# Nanobody variants against a bacterial protein-tyrosine-phosphatase

Target, a bacterial protein-tyrosine-phosphatase: MTAPDSTVSTVKVLFVCLGNICRSPSAEGMFRKYVVDAGLESRFEIDSAGTLDYHAGERADRRSEHAAQRRGIDISKHRARQIEPLDFERYDYILAMDKSNLANLERLCPAAHRHKLALMMSFAPTFGDEVPDPYYGDSAAFENVLDMLEKACRNFLTHIVEKQLLSSLKA

Starting nanobody, numbered sequentially rather than by an antibody scheme: QLQLVESGGGLVQAGGSLRLSCTASGSADIMGWFRQGPGKEREFVAVISLSGRYTYYVDSVKGRFTISRDNAKNTLYLQMNSLKSEDTAVYYCAALVFRGGRVNAYWGKGTRVTVSS

In silico complex, binder last:
């Protein structure tokens, strides 16, 4: 009997914004779309969370749902949650939508896991430094969030694929 | 074990074109091109998924290079147009195969491209 091959660990990605109803659920859905398009769904664990529990248990903002749906992205089953201490251990990448989100994560994150924190837009810096909070904006604000996330999520997936290939080479 | 064999490299004048091919001995989930210029580390050029719906290019080649694949022939292509001296490198075919909960990376031996001014 041949023993099973060693298990392949998934790449675990957590998207974080303030309330987990607009930006981070949209990032989760957008990234999942690219992962599925690449045929890599079984290789990733993808979730989102907020730095606050204010909206815990709520659906994504209907405006975010509608904008995402126009791009073939279904976030209708999303339920908001606050980030938990175990998330810093569990996830490989913890991506903040803006600098305020990142600062909050840095205060909560144990020193051993701080290397996992980054700004989402660090993967597409020519399109801005931050994903702006669309909550008080109009429909164009929600579309802009998705435009930015499209660029950043695509580049982020490519970053991971590139690392998988290059890490197979020995120095 | 997946085998990857590149072809189509050669000497070309700046502004010219080349088409690289990479024949795989079987199917791969992600395929791509990397290159290694003189005195440099191997760097990413382009990647394409099995379905072709996921593609990505390094900024320096966008608009000039086109990655494609023919799954019936297990063949990956790189159409390189408007070549520059900076494109001089050994070009490597690469593949990721997801099978039985494993991820395996495979590399070809490379094909040399030299762009003369």
């Amino acid at each position: 009997m041949t023993a099973p091959d060693s298990t392949v660990s998934t790449v675990k990605v957590l998207f974080v914004c303030l309330g987990n109803i607009c930006r981070s659920p949209s990032a989760e859905g957008m990234f999942r779309k690219y992962v599925v398009d690449a045929g890599l769904e079984s290789r990733f664990e993808i979730d989102s969370a907020g730095t606050l529990d204010y909206h815990a248990g709520e659906r994504a903002d209907r405006r975010s749902e509608h904008a995402a749906q126009r791009r073939g992205i279904d976030i209708s089953k999303h339920r908001a949650r606050q980030i938990e201490p175990l998330d810093f251990e569990r996830y490989d990448y913890i991506l903040a939508m803006d600098k305020s989100n990142l600062a909050n994560l840095e205060r909560l994150c144990p020193a051993a896991h701080r290397h996992k924190l980054a700004l989402m837009m660090s993967f597409a810096p020519t399109f801005g430094d931050e994903v702006p909070d669309p909550y008080y904006g109009d429909s164009a604000a929600f579309e802009n969030v998705l435009d930015m996330l499209e660029k950043a999520c695509r580049n982020f997936l490519t970053h991971i694929v590139e690392k998988q290939l290059l890490s197979s080479l020995k120095a | 074990q997946l085998q990857l064999v590149e072809s189509g490299g050669g000497l070309v004048q700046a502004g010219g074109s080349l088409r690289l091919s990479c024949t795989a001995s079987g199917s791969a989930d992600i395929m791509g091109w990397f290159r290694q210029g003189p005195g440099k580390e191997r760097e990413f050029v382009a990647v394409i998924s099995l379905s072709g719906r996921y593609t990505y290019y390094v900024d320096s080649v966008k608009g000039r290079f086109t990655i494609s694949r023919d799954n019936a022939k297990n063949t990956l292509y790189l159409q390189m147009n408007s070549l520059k001296s900076e494109d001089t490198a050994v070009y490597y075919c690469a593949a990721l195969v997801f099978r039985g909960g494993r991820v395996n990376a495979y590399w070809g031996k490379g094909t040399r491209v030299t762009v003369s001014s």

Nothing here was measured; all structures and effects on binding were predicted.

## 1. Y54R

Binder Tyr54 lay against target Asp37, Ala38 and Leu157 and hydrogen-bonded to the backbone and side chain of Thr158. The Y54R mutant was predicted to bind far less avidly than the starting sequence, which remained the working design. No reliable binding geometry emerged. A flexible, charged side chain was probably a poor substitute for a ring on this partly nonpolar surface.

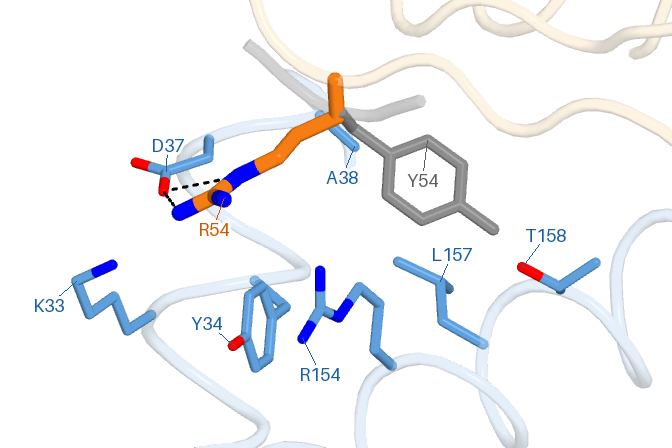
Y54R, with the old side chain gray, the new one orange and target residues, including Asp37, Ala38, Leu157 and Thr158, blue. Throughout, dashed lines are the polar contacts of just the one model drawn; the text counts only contacts that most of the models share.

## 2. L96D

Binder Leu96 rested on target Gln164 and Leu165. Given L96D, binding was expected to be greatly diminished, and leucine stayed. The mutant could not be placed on the target with confidence. Aspartate likely removed hydrophobic contact with Leu165 while adding a charge that was costly to bury.

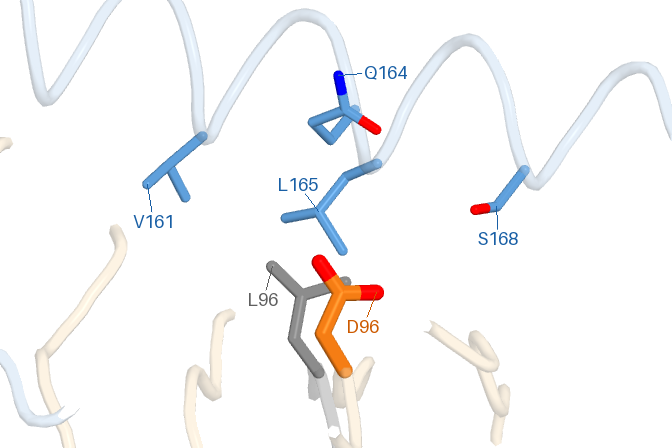
L96D beside target Val161, Gln164, Leu165 and Ser168.

## 3. V103Y

Binder Val103 contacted target Arg43. With V103Y made, predicted binding was much poorer, and the mutation was dropped. The modelled complex was too uncertain to assign contacts, though the aromatic ring may have been too bulky for the space valine occupied.

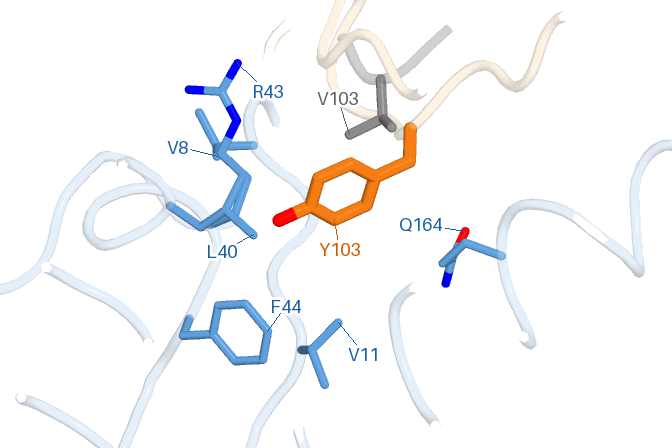
V103Y with target Val8, Leu40, Arg43 and Gln164.

## 4. A95W

Binder Ala95 only grazed target Leu165. Taken on its own, A95W appeared to disfavor binding strongly in the prediction, so alanine was retained. There was no dependable structure to interpret. Since alanine contributed little direct contact, tryptophan may have disturbed the nanobody's own packing at the base of its third binding loop.

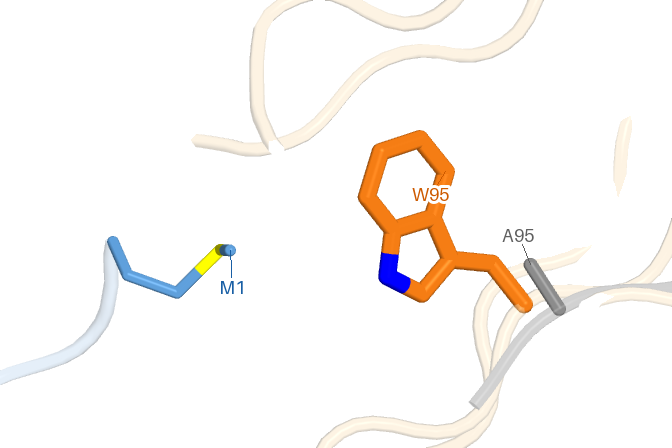
A95W, drawn with target Met1.

## 5. Y54W

Y54W replaced the binder tyrosine that touched target Asp37, Ala38 and Leu157 and hydrogen-bonded to Thr158. Computed association was favored over the working design, and the mutation was carried forward.

Trp54 packed against target Ala38, Leu157, Thr158 and Val161. The tyrosine's hydrogen bonds disappeared, as did one from binder Ser49 to the target Asp37 backbone. The larger ring seemingly outweighed these losses by covering more nonpolar surface across two helices, a reading that also fitted the arginine result.

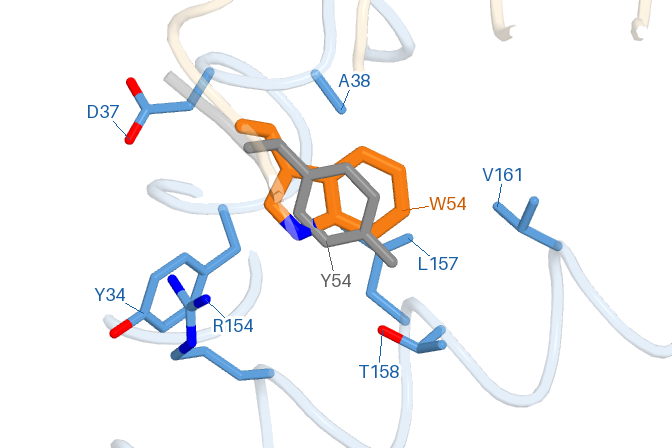
Y54W among target Ala38, Leu157, Thr158 and Val161.

## 6. I30L

Binder Ile30 sat against target Leu40. The I30L mutant was predicted to bind less avidly than the working design and was set aside. Leu30 kept the Leu40 contact and also reached target Val161, so the contacts did not explain the decline. Isoleucine's branching near the backbone may have supported the loop's shape better.

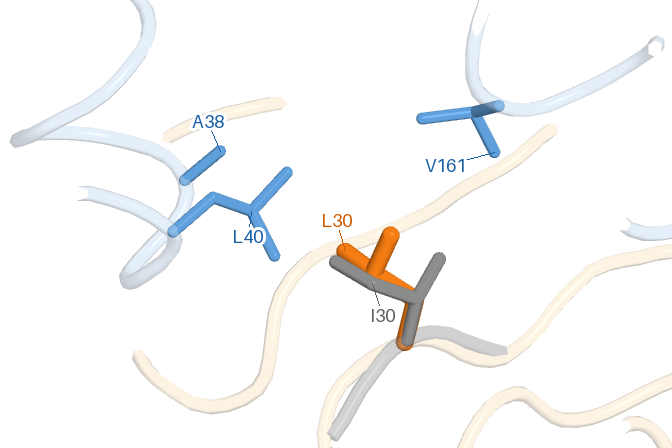
I30L near target Ala38, Leu40 and Val161.

## 7. Y56S and G101D

Binder Tyr56 lay along target Arg154, Asn155 and Thr158, hydrogen-bonding to Asn155, while binder Gly101 brushed target Val8 and Ser9. Given Y56S and G101D together, binding was expected to improve, and both joined the working design.

Ser56 touched and hydrogen-bonded to target Thr158, whereas Asp101 made only marginal contact with target Val8 and Arg43. Elsewhere, the binder's Gly100 backbone gained a hydrogen bond to target Arg43, and binder Arg53 and Val103 gained packing against target Asp37 and Gln164, respectively. Serine may have fitted the helix more closely, or aspartate may have drawn its loop toward the positive Arg43. Neither mutation was tried alone, so neither could be credited.

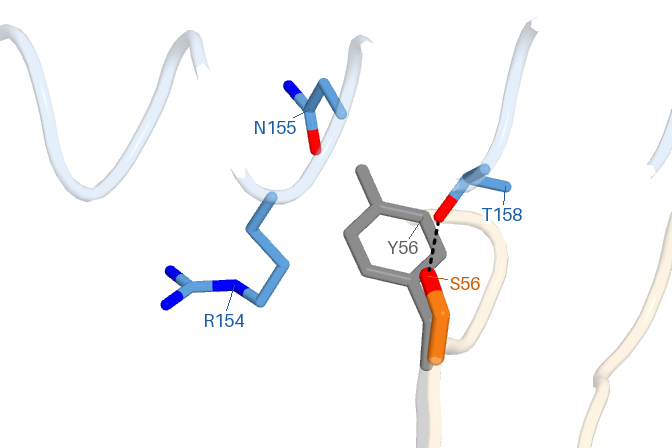
Y56S with target Arg154, Asn155 and Thr158.

## 8. R53N

Binder Arg53 leaned on target Asp37 and formed a salt bridge with it. With R53N made, predicted binding was comparable, and the working design kept arginine. Asn53 scarcely reached Asp37, and binder Trp54 lost a contact it had by then made with that residue. The salt bridge was apparently worth little, as is common for ion pairs exposed to water.

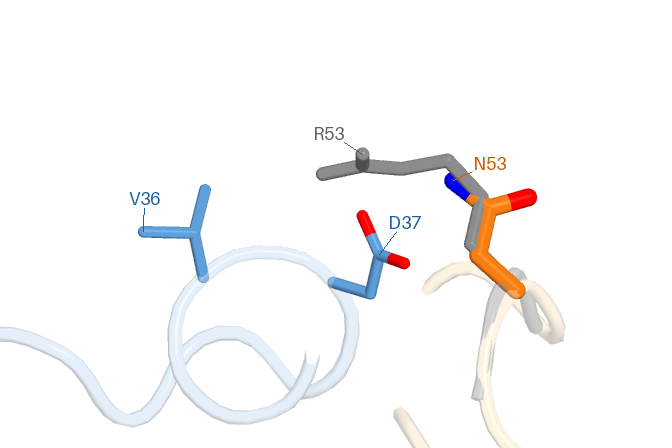
R53N beside target Val36 and Asp37.

## 9. S49H

Binder Ser49 touched target Ala38. On its own, S49H appeared to disfavor modelled binding heavily and was not kept.

His49 contacted target Ala38 and Gly39 and hydrogen-bonded to the Ala38 backbone. Binder Ile30 reached target Val161, and the binder's Arg102 backbone bonded to target Arg43. However, binder Trp54 lost contact with target Asp37 and Thr158, and the Arg53 salt bridge broke. The larger residue probably pushed the neighboring tryptophan out of position.

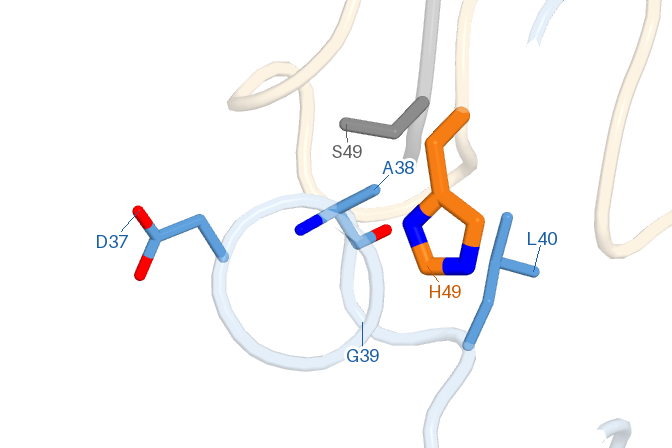
S49H with target Asp37, Ala38, Gly39 and Leu40.

## 10. R102Y

Binder Arg102 made only glancing contact with target Ser6, Thr7 and Arg43. For the R102Y mutant, computed association was disfavored relative to the working design, so arginine stayed. Tyr102 settled against Ser6 in the target's N-terminal loop. That contact did not account for the result, although the lost charge or flexibility may have mattered.

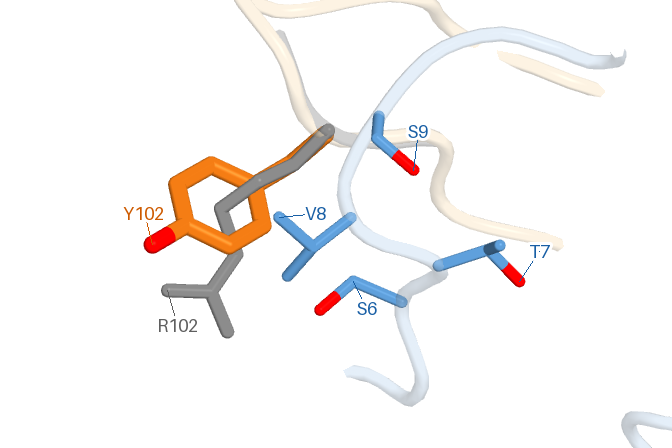
R102Y alongside target Ser6, Thr7, Val8 and Ser9.

## 11. F98Y

Binder Phe98 rested against target Leu40 and Arg43. The F98Y mutant was predicted to bind more avidly and became the working design. Tyr98 preserved both contacts and added a hydrogen bond to target Gln164, while binder Val103 lost its packing there. The hydroxyl likely helped by reaching a polar partner without sacrificing the ring's fit.

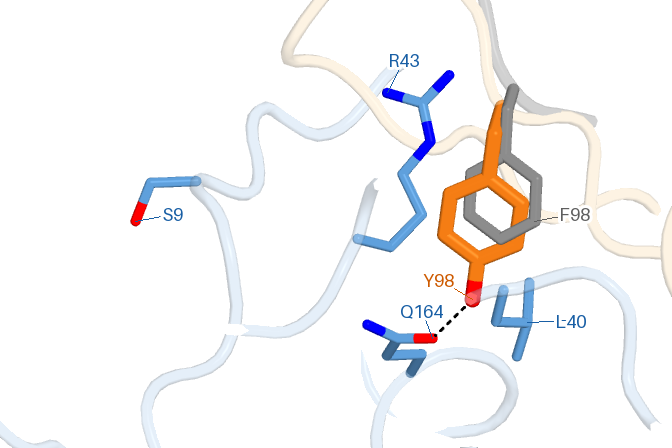
F98Y among target Ser9, Leu40, Arg43 and Gln164.

## 12. A105L

Binder Ala105 contacted target Leu165. Given A105L, expected binding was sharply diminished, and the mutation was discarded. Leu105 touched target Leu165 and Ser168, but binder Trp107 lost its hydrogen bond to the Leu165 backbone. The extra bulk may have kept this end of the target helix from sitting closely against the nanobody.

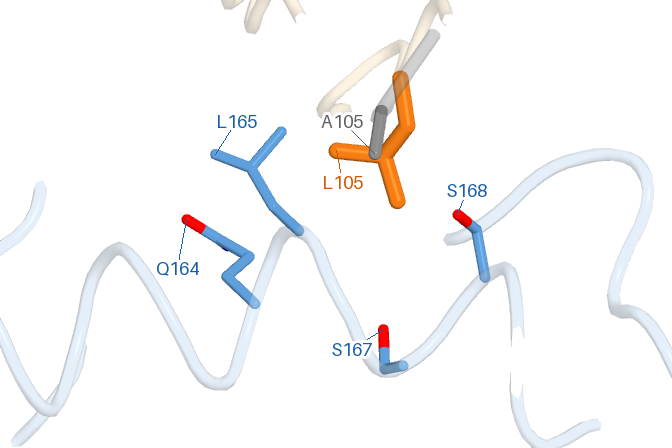
A105L near target Gln164, Leu165, Ser167 and Ser168.

## 13. L96Q and V103M

Binder Leu96 packed against target Gln164 and Leu165, while binder Val103 now only skimmed target Ser6, Val8 and Gln164. With L96Q and V103M made, binding was predicted to be comparable, and neither was carried forward.

Gln96 hydrogen-bonded to target Gln164 and still touched Leu165. Met103 contacted Gln164 and formed a backbone-to-backbone hydrogen bond with target Thr7, while binder Ala105 lost its Leu165 contact. Neutral glutamine and flexible methionine seemed easier to accommodate than the earlier aspartate and tyrosine, although a gain from one mutation could have hidden a loss from the other.

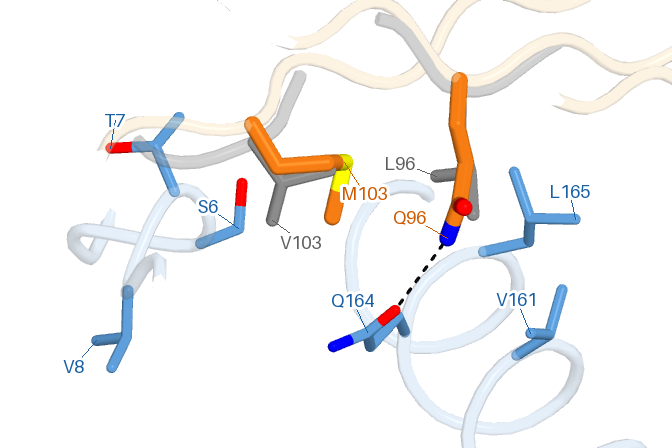
L96Q and V103M with target Thr7, Val8, Gln164 and Leu165.

## 14. Y98E

Binder Tyr98 lay on target Leu40 and Arg43 and hydrogen-bonded to Gln164. Taken alone, Y98E appeared to disfavor binding in the prediction, and tyrosine was retained.

Glu98 packed and formed a salt bridge with target Arg43 and hydrogen-bonded to Ser42, but left Leu40 and Gln164. Binder Val103 gained contact with Arg43, and binder Leu96 lost contact with Gln164. The charge pair presumably could not replace the ring's packing and the hydroxyl's bond.

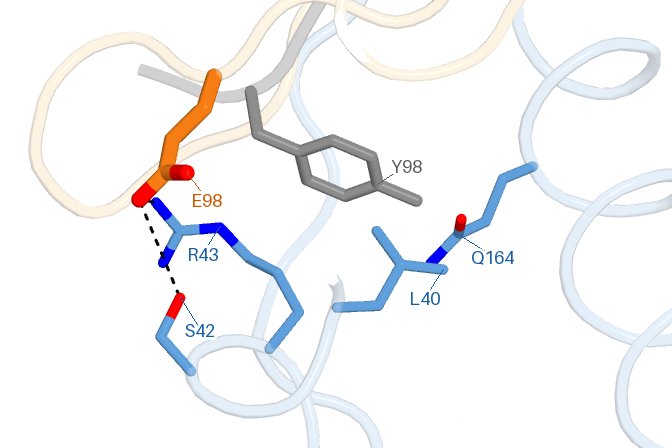
Y98E beside target Leu40, Ser42, Arg43 and Gln164.

## 15. S49W

Binder Ser49 touched target Ala38 and had regained its hydrogen bond to the Asp37 backbone. For the binder carrying S49W, predicted association was strongly disfavored relative to the working design, so serine stayed.

Trp49 contacted target Ala38 and Leu157 without that bond. Binder Ile30 shifted from target Leu40 to Val161, binder Trp54 picked up target Tyr34 and Arg154, and binder Arg53 lost its packing and salt bridge with Asp37. As with histidine, bulk here seemed to force the surrounding interface to rearrange.

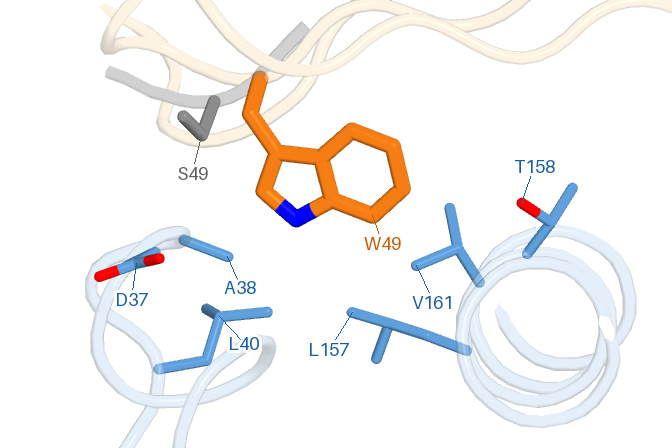
S49W among target Asp37, Ala38, Leu40 and Leu157.

## The resulting design

The best design overall carried Y54W, Y56S, F98Y and G101D: QLQLVESGGGLVQAGGSLRLSCTASGSADIMGWFRQGPGKEREFVAVISLSGRWTSYVDSVKGRFTISRDNAKNTLYLQMNSLKSEDTAVYYCAALVYRGDRVNAYWGKGTRVTVSS

It was predicted to bind far better than the start, and its interface was modelled with confidence.

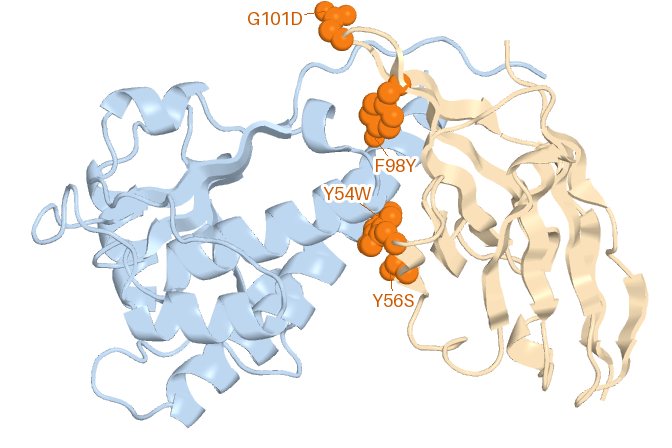
The final complex, with the target pale blue, the binder pale orange and the side chains that differ from the start as orange spheres.

## What the predictions favored

The predictions favored aromatic and aliphatic side chains against the target's helices around Ala38 and from Leu157 to Leu169. Binder position 54 did best with tryptophan spanning both, and position 98 with tyrosine, which covered target Leu40 and Arg43 while bonding to Gln164. Isoleucine was preferred to leucine at 30, and Ser56 and Asp101 were favored as a pair. Binder Leu96 joined Phe34, Phe44 and Trp107 along the target helix containing Leu165, although those three aromatics were never varied.

The predictions argued against bulk at the binder's small Ser49, Ala95 and Ala105, against tyrosine at 102 or 103, and against the charged replacements tried at 54, 96 and 98. Salt bridges seemed secondary, since the one from binder Arg53 was dispensable and the one from Glu98 did not make up for a lost ring. Overall, they favored close nonpolar packing, with hydrogen bonds added where they left that packing intact.